User: The target is an ABC transporter domain-containing protein, and the binder is a nanobody.

Target: MSVLAAEHLHLTFPKQIVPVLQDINLKIAEGSLTVILGESGCGKTTLLNILAGFQAPSLGRITLDHEVVTAPDARRAVVFQDHALLPWLNVSENIGFALQLKGLKAQEIQQQVDAILKIVGLSHVAQANIWELSGGMKQRVGIARALISHAAFILLDEPFAALDAFTRETMQQLVLDLWIEQNKSFFLITHEIEEALLLSNQLVLMTARPGKIVETLKLDFADRYNQGESIRAIKSDPKFIQLREQLFERLRVQKQAGHEVAV

Starting design: DVQLVESGGGLVQAGGSLGLSCAASGTQDEFNFRGWYRQAPGKQREMVATSFDDDSAHYADSAKGRFTISRDNAKNTVYLQMNSLKPEDTAVYYCNYFVVFANLGFAMYWGQGTQVTVSS

This is the structural model for those sequences.
Amino acid sequence: MSVLAAEHLHLTFPKQIVPVLQDINLKIAEGSLTVILGESGCGKTTLLNILAGFQAPSLGRITLDHEVVTAPDARRAVVFQDHALLPWLNVSENIGFALQLKGLKAQEIQQQVDAILKIVGLSHVAQANIWELSGGMKQRVGIARALISHAAFILLDEPFAALDAFTRETMQQLVLDLWIEQNKSFFLITHEIEEALLLSNQLVLMTARPGKIVETLKLDFADRYNQGESIRAIKSDPKFIQLREQLFERLRVQKQAGHEVAV
Amino acid sequence: DVQLVESGGGLVQAGGSLGLSCAASGTQDEFNFRGWYRQAPGKQREMVATSFDDDSAHYADSAKGRFTISRDNAKNTVYLQMNSLKPEDTAVYYCNYFVVFANLGFAMYWGQGTQVTVSS
């Protein structure tokens, strides 16, 4: 069972006094749902980039199964907020593009793409142009590209921030279904409190300036979904509502404190 | 990290020519695609030309025969030569570098854009 870990991570950009990240320690177990919640500018995206191997830390390290990793590799797949779909390629071609670059034969690629399209519920648009898709469908294509890698860890950078509320909930349900059915590990960053509560069994709270982990919560809402409880019922639970309100107040206070320090 | 610097935009008369360049700097020096997009006022950003690793190119229909994309891998620079310019070519032109990482993530890097204005 794989573990992706950040060990004593620091990041300070040249000529800056306040670190972007200060002493980040985090373990992401295979099969987990880990969410980073914090204010804009708290270093969430920077942390994701370091975990993905796009950015080197100033101090500390990233390990995968206790081995230091410093670059992107196939064990981790990334989905960005801007899904980065190629407009000259149709849906199937976008999903299978990385396999084409690896030199797989067209029939092999099509078989894998067809399977992934079924999983993400896009078989009916396999030949559609990207501009014909809704925002939610475009995100499903981006997730499908990540799934075709068979990576154990999927890292998502605010994947649903630009979507309307109904579409966002549908996409959140997709993530839960993939976690259950495909046994995938998800690491997601968000500033959306309900999303963080719903999509995590490990919720990590970060402050800004410097970016630090201030608390880690163990939650069971995703497990309740897995046991058959509807998302609507989970969100209506007084425990969920109370946590949402508590987290809202904590983020509001943190935003005020961060502005005072940055002056 | 990757920074893209565009140059070569400006004002030109219809029928004229303009050459754009975009240099990339940073820790990433291999990309699967390098290209140009444009966005006219009130319109969506559209692909103009894309250069592939094997030196082949793909052009939008509006650019075929008039625009030529090329690159200098040693300088990590992509060029767009625009000939026979028309007023409808007026737009902000963005260079775009694209990479597929080993983790099968994709990144698209964008420049700040350079204005091209074609007067009638």

How does this design sit on the target?

Model: It has no reliable predicted placement, so no contacts can be assigned. All structures and binding changes here are computed, not measured, and reflect how a model rates each variant's interface. Residues are numbered sequentially along each chain, without an antibody numbering scheme.

User: If F101I and A102W are made in CDR3, would you expect a stronger or weaker binder?

Model: Weaker, by prediction. Moving the aromatic bulk one position along leaves the nanobody unplaced, with no contacts to explain the decline.

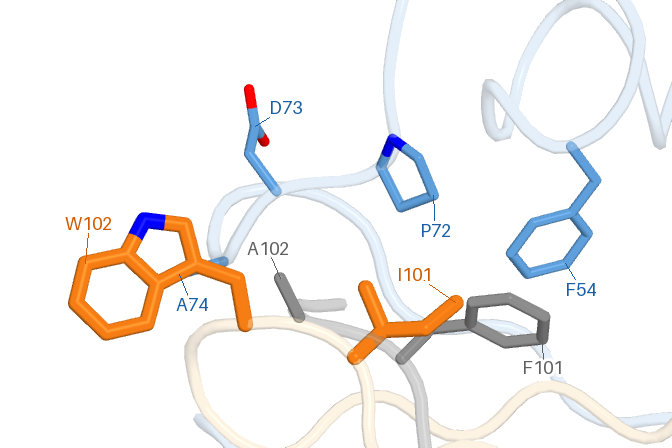
Binder edits F101I and A102W with target F54, P72, D73 and A74; old side chains are gray, new ones orange and target residues blue. Dashes in these pictures mark polar contacts in a single prediction; the description keeps to bonds found in a majority of the models.

User: I'm tempted to drop the variant pairing F33Y in CDR1 with L104G in CDR3. Would I miss a better binder?

Model: No, predicted binding declines. With a hydroxyl added and a leucine side chain removed, the placement remains uncertain, as does the cause.

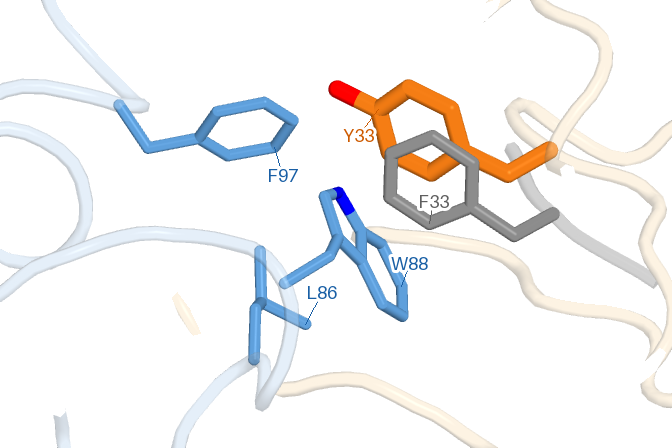
Binder edit F33Y with target L86, W88 and F97.

User: True or false: A102P with F106P would cost the starting design some binding.

Model: True, in the model. Two prolines should restrict CDR3's flexibility, but no dependable binding mode emerges.

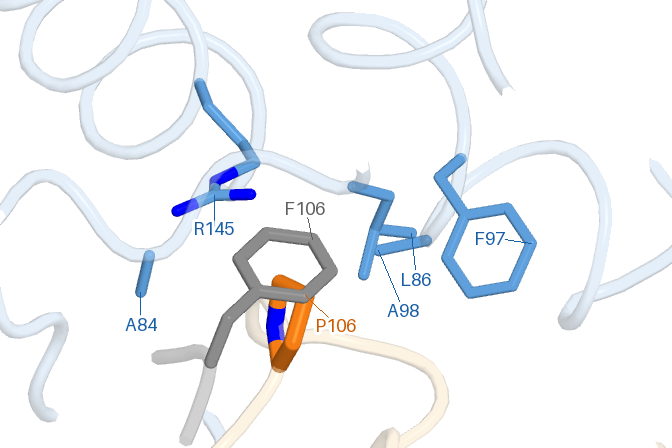
Binder edit F106P with target A84, L86, F97 and R145.

User: Up, down or flat: how does replacing two CDR3 rings through F101V and F106L affect binding?

Model: Down, as computed. The smaller side chains yield no trustworthy interface to interpret, and the start remains the best design so far.

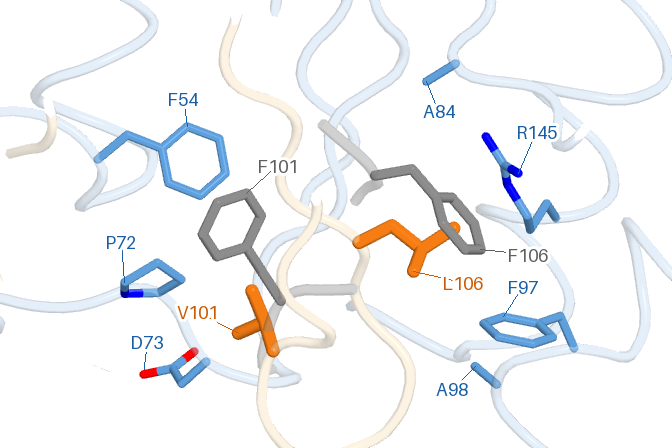
Binder edits F101V and F106L with target F54, P72, F97 and R145.

User: With V100I, G105Q and F106P in CDR3, would you call the result stronger or weaker?

Model: Stronger in the prediction, so all three carry forward. The nanobody now has a defined position. Its I100 rests against target F97, P106 meets target R145, and Q105 contacts target strand residue V78, hydrogen bonding to its backbone. Losing a glycine and gaining a proline may steady the loop, though no single edit can take the credit.

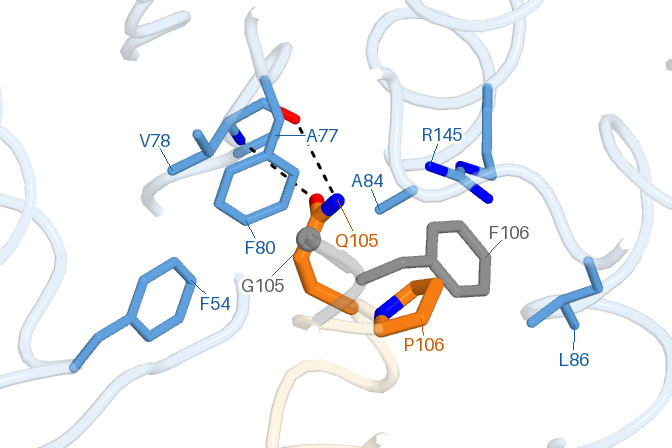
Binder edits G105Q and F106P with target V78, F80 and R145.

User: In that design's CDR3, F98 touches target A84 and L86, while N103 touches target P72 and D73 and hydrogen bonds to the R76 backbone. Would I miss anything by dropping F98Y with N103W?

Model: No, modelled binding falls, and the placement becomes uncertain again. Tryptophan may fit poorly where a small amide reaches the target backbone, but F98Y could also contribute.

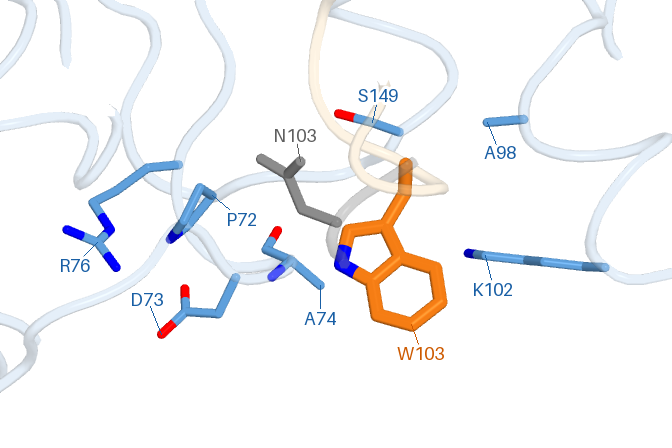
Binder edit N103W, overlaid on the earlier design's pose, with target P72, D73 and R76.

User: Binder F33 lies against target W88, and binder I100 against target F97. True or false: F33I with I100V would cost binding.

Model: True, and the predicted loss is large. No reliable placement survives. Both edits shrink side chains that meet target aromatic rings, so reduced hydrophobic contact is a plausible cause.

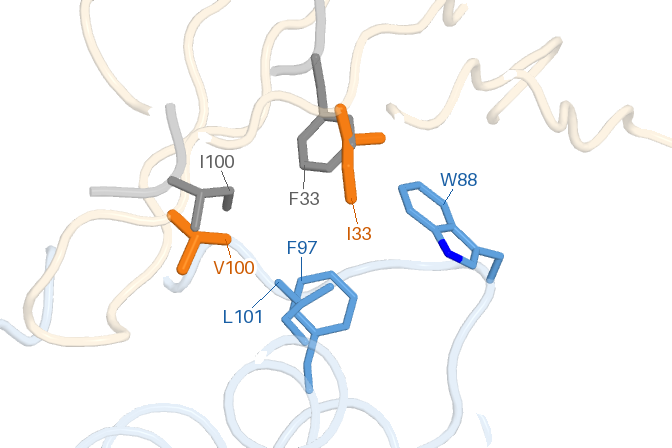
Binder edits F33I and I100V with target W88, F97 and L101.

User: In CDR3, L104 contacts target A98, L101 and K102, and A107 contacts target F80. Up, down or flat for L104G with A107L?

Model: Up, by prediction, making this the best design so far. Binder L107 reaches target F54 as well as F80. G104 only grazes the target helix at F97, A98 and L101, and binder N103 loses target P72. Leucine probably covers the aromatic pair better, while glycine may ease the loop's turn.

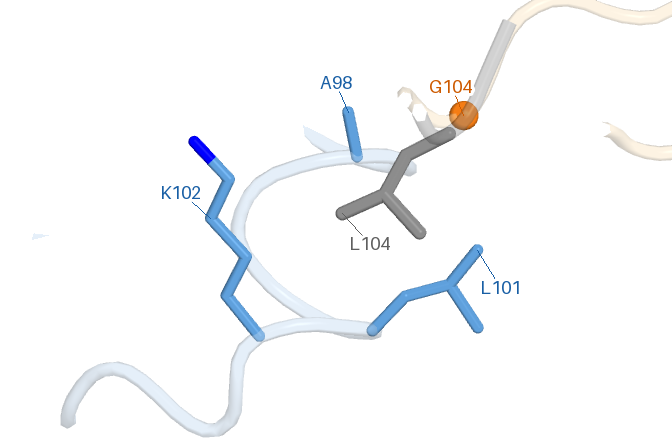
Binder edit L104G with target A98, L101 and K102.

User: T50 in CDR2 touches target W88, binder F98 now touches target L86, and binder F101 meets target F54 and P72. Stronger or weaker with T50S, F98Y and F101W?

Model: Weaker, as modelled. W101 keeps the same partners, while Y98 contacts target A84, L86 and P87 and hydrogen bonds to the L85 backbone. Binder F33 and P106 gain contacts too. However, S50 has no stable partner, binder H58 loses target W88, and binder M47 loses target P87. Loosening the hold on this target loop may outweigh the gains.

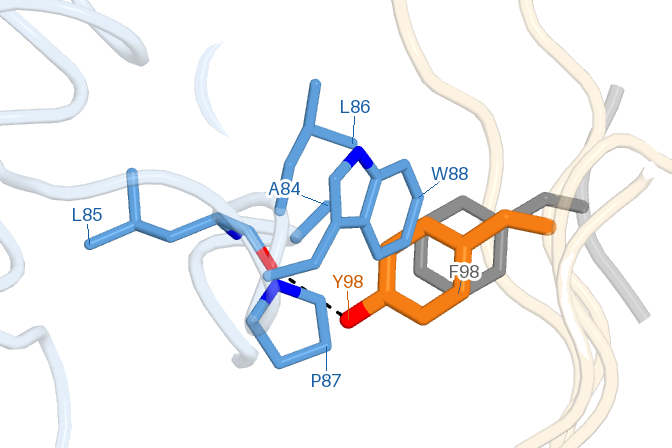
Binder edit F98Y with target A84, L85, L86, P87 and W88.

User: F52 in CDR2 rests on target W88, and M108 in CDR3 on target D82 and A84. Would skipping F52Y with M108F mean missing a better binder?

Model: No, predicted binding drops sharply. Y52 still meets target W88, binder F98 gains contact with it, and F108 touches target A84 and L86. These contacts don't explain so large a loss.

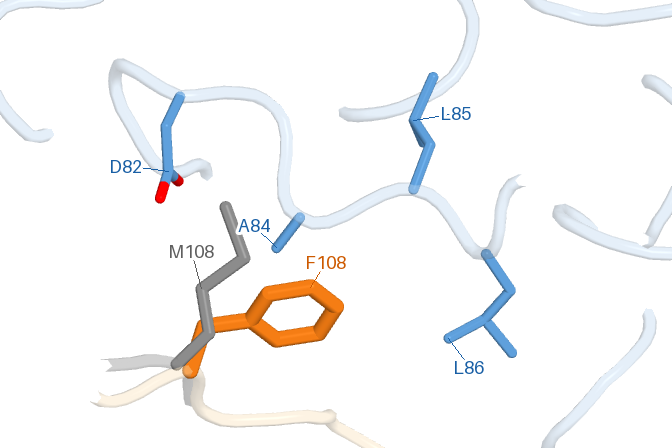
Binder edit M108F with target D82, A84 and L86.

User: Binder N103 contacts target D73 and hydrogen bonds to its backbone, and binder P106 leans on target R145. True or false: N103A with P106Y would cost binding.

Model: True, a great deal in the model. A103 touches target A74 instead. Y106 contacts target A84, F97 and R145, hydrogen bonding to R145 and the A84 backbone, but binder M108 and W110 lose their links to target D82. The new bonds may not repay the loss of the amide and of proline's rigidity.

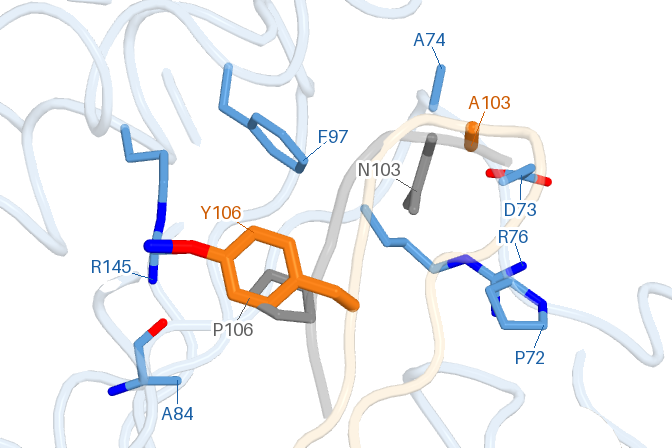
Binder edits N103A and P106Y with target D73, A74, A84, F97 and R145.

User: Binder F101 sits against target F54 and P72, while G104 just brushes the target helix. Up, down or flat for F101P with G104I?

Model: Far down, as computed. P101 keeps both partners and I104 meets target A98. Binder N103 moves from target D73 to F54 and the A52 backbone, and binder Q105 loses its hydrogen bond to target V78. This suggests that the two more restrictive residues distort CDR3.

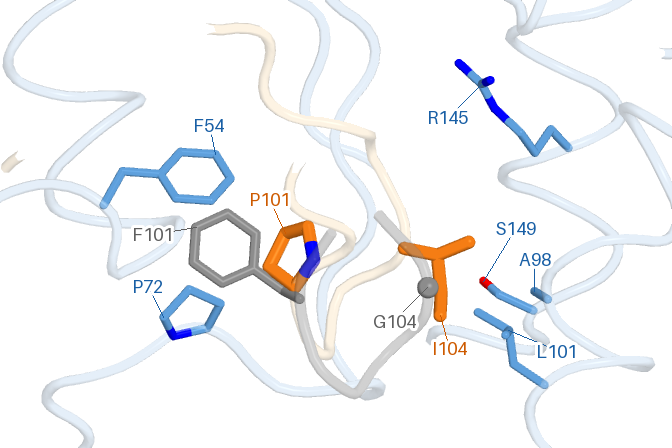
Binder edits F101P and G104I with target F54, P72, A98 and L101.

User: Binder F98 touches target L86, F101 touches target F54 and P72, and N103 bonds to the target's D73 backbone. Would F98L, F101L and N103R make a stronger or weaker binder?

Model: Much weaker, by prediction, with no dependable placement left. Removing two rings and replacing a short amide with a long, charged side chain may take away several CDR3 supports at once.

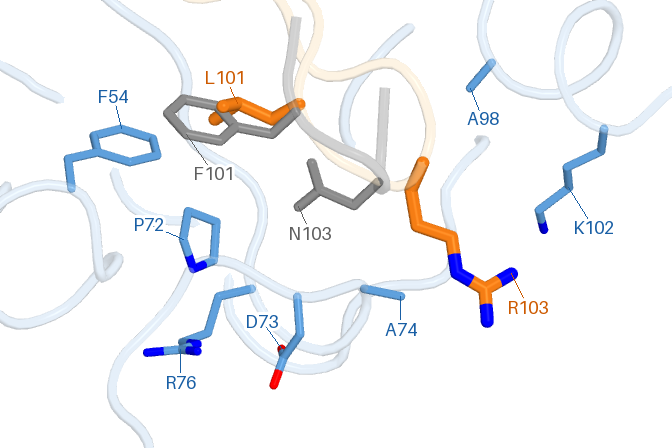
Binder edits F101L and N103R with target F54, P72, D73 and R76.

User: Binder F33 contacts target W88, and binder F98 contacts target L86. I'm tempted to drop F33Y with F98I. Would I miss a better binder?

Model: Yes, keep it; predicted binding improves, and both edits carry forward. Y33 stays on target W88 and I98 joins it there, while binder M108 loses target D82. The branched isoleucine may fit more snugly beside the tryptophan, although its effect can't be separated from the tyrosine's.

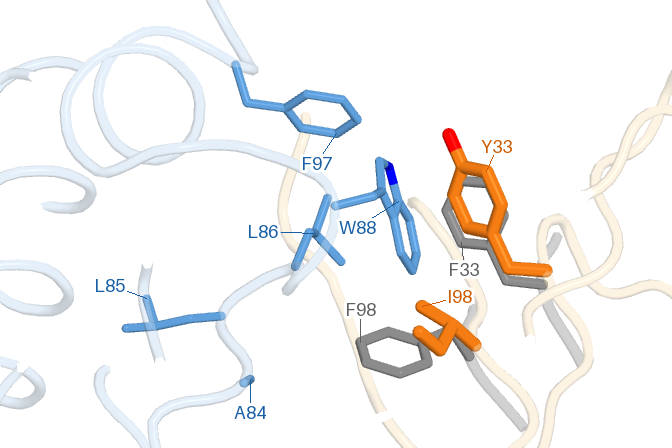
Binder edits F33Y and F98I with target L86, W88 and F97.

User: Binder L107 lies against target F54 and F80, and binder M108 against target A84. True or false: L107Y with M108F would cost binding.

Model: False; it gains modelled binding and becomes the best design so far. Y107 keeps both aromatic partners and adds contact and a hydrogen bond with target N49. F108 spans target A84 and L86, and binder N103 regains target P72. Tyrosine seems suited to an aromatic patch with a polar edge. M108F also appears in the sharp decline with F52Y, so its companion edit or surroundings probably matter.

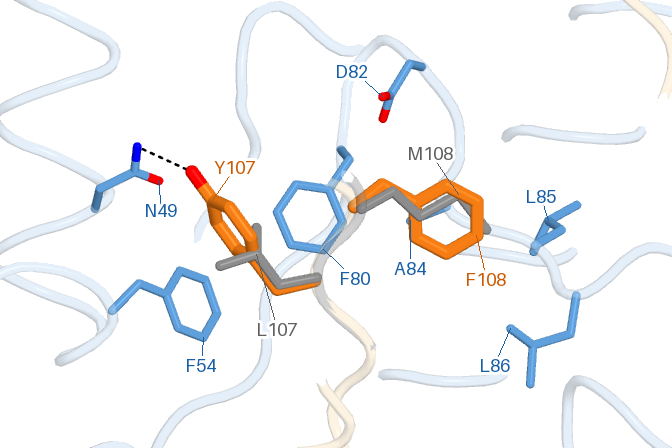
Binder edits L107Y and M108F with target N49, F54, F80, A84 and L86.

User: Binder I100 meets target F97, and binder F108 covers target A84 and L86. Up, down or flat for I100P with F108Y?

Model: Steeply down, in the prediction. P100 touches target F97 and L101, and Y108 keeps its partners while hydrogen bonding to the target's L85 backbone. Despite further new contacts, binder Y107 loses its bond to target N49, Q105 loses target F54, and N103 loses target P72. Either edit could be shifting CDR3 out of alignment.

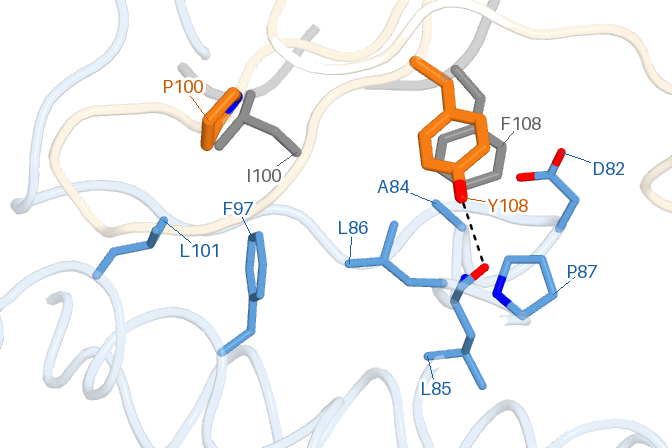
Binder edits I100P and F108Y with target A84, L85, L86, F97 and L101.

User: Which design is best overall?

Model: The one carrying F33Y, F98I, V100I, L104G, G105Q, F106P, A107Y and M108F relative to the start. It is predicted to bind far better than the starting design, with a confidently modelled interface.

Final design: DVQLVESGGGLVQAGGSLGLSCAASGTQDEFNYRGWYRQAPGKQREMVATSFDDDSAHYADSAKGRFTISRDNAKNTVYLQMNSLKPEDTAVYYCNYIVIFANGQPYFYWGQGTQVTVSS

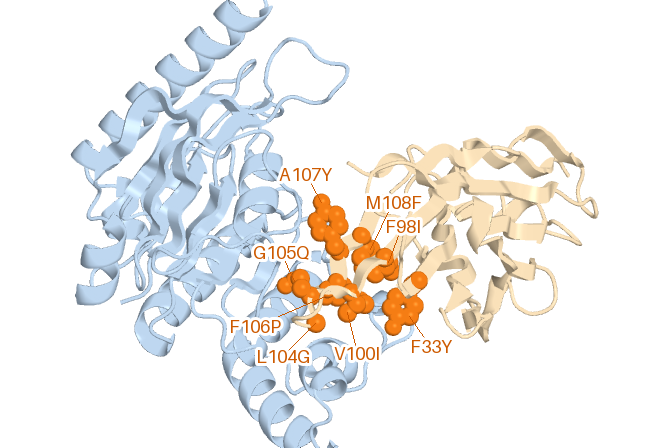
The whole final complex, with the target pale blue, the binder pale orange and side chains that differ from the start as orange spheres.

User: What does this target want from a binder?

Model: The predictions favor hydrophobic cover over the target loop from A84 to W88. Binder Y33, T50, F52, H58 and I98 surround target W88, framework Y37 and M47 meet target P87, and binder F108 covers target A84 and L86.

Elsewhere in CDR3, they favor isoleucine at 100 against target F97, phenylalanine at 101 against target F54 and P72, and tyrosine at 107 for target F54, F80 and N49. Amides at binder 103 and 105 bond to the target backbone at D73, R76 and V78, while glycine at 104 and proline at 106 probably shape the loop. Framework Q44 and W110 add hydrogen bonds to target K138 and D82, respectively.

They disfavor variants that replace binder N103 or F101, put proline at 100, trim 33 or 50, or put tyrosine at 52, 98, 106 or 108. These edits all come in combinations, so individual blame is uncertain. Extra hydrogen bonds repeatedly accompany weaker predicted binding when established contacts disappear, so the predictions favor additions that leave the main contacts in place.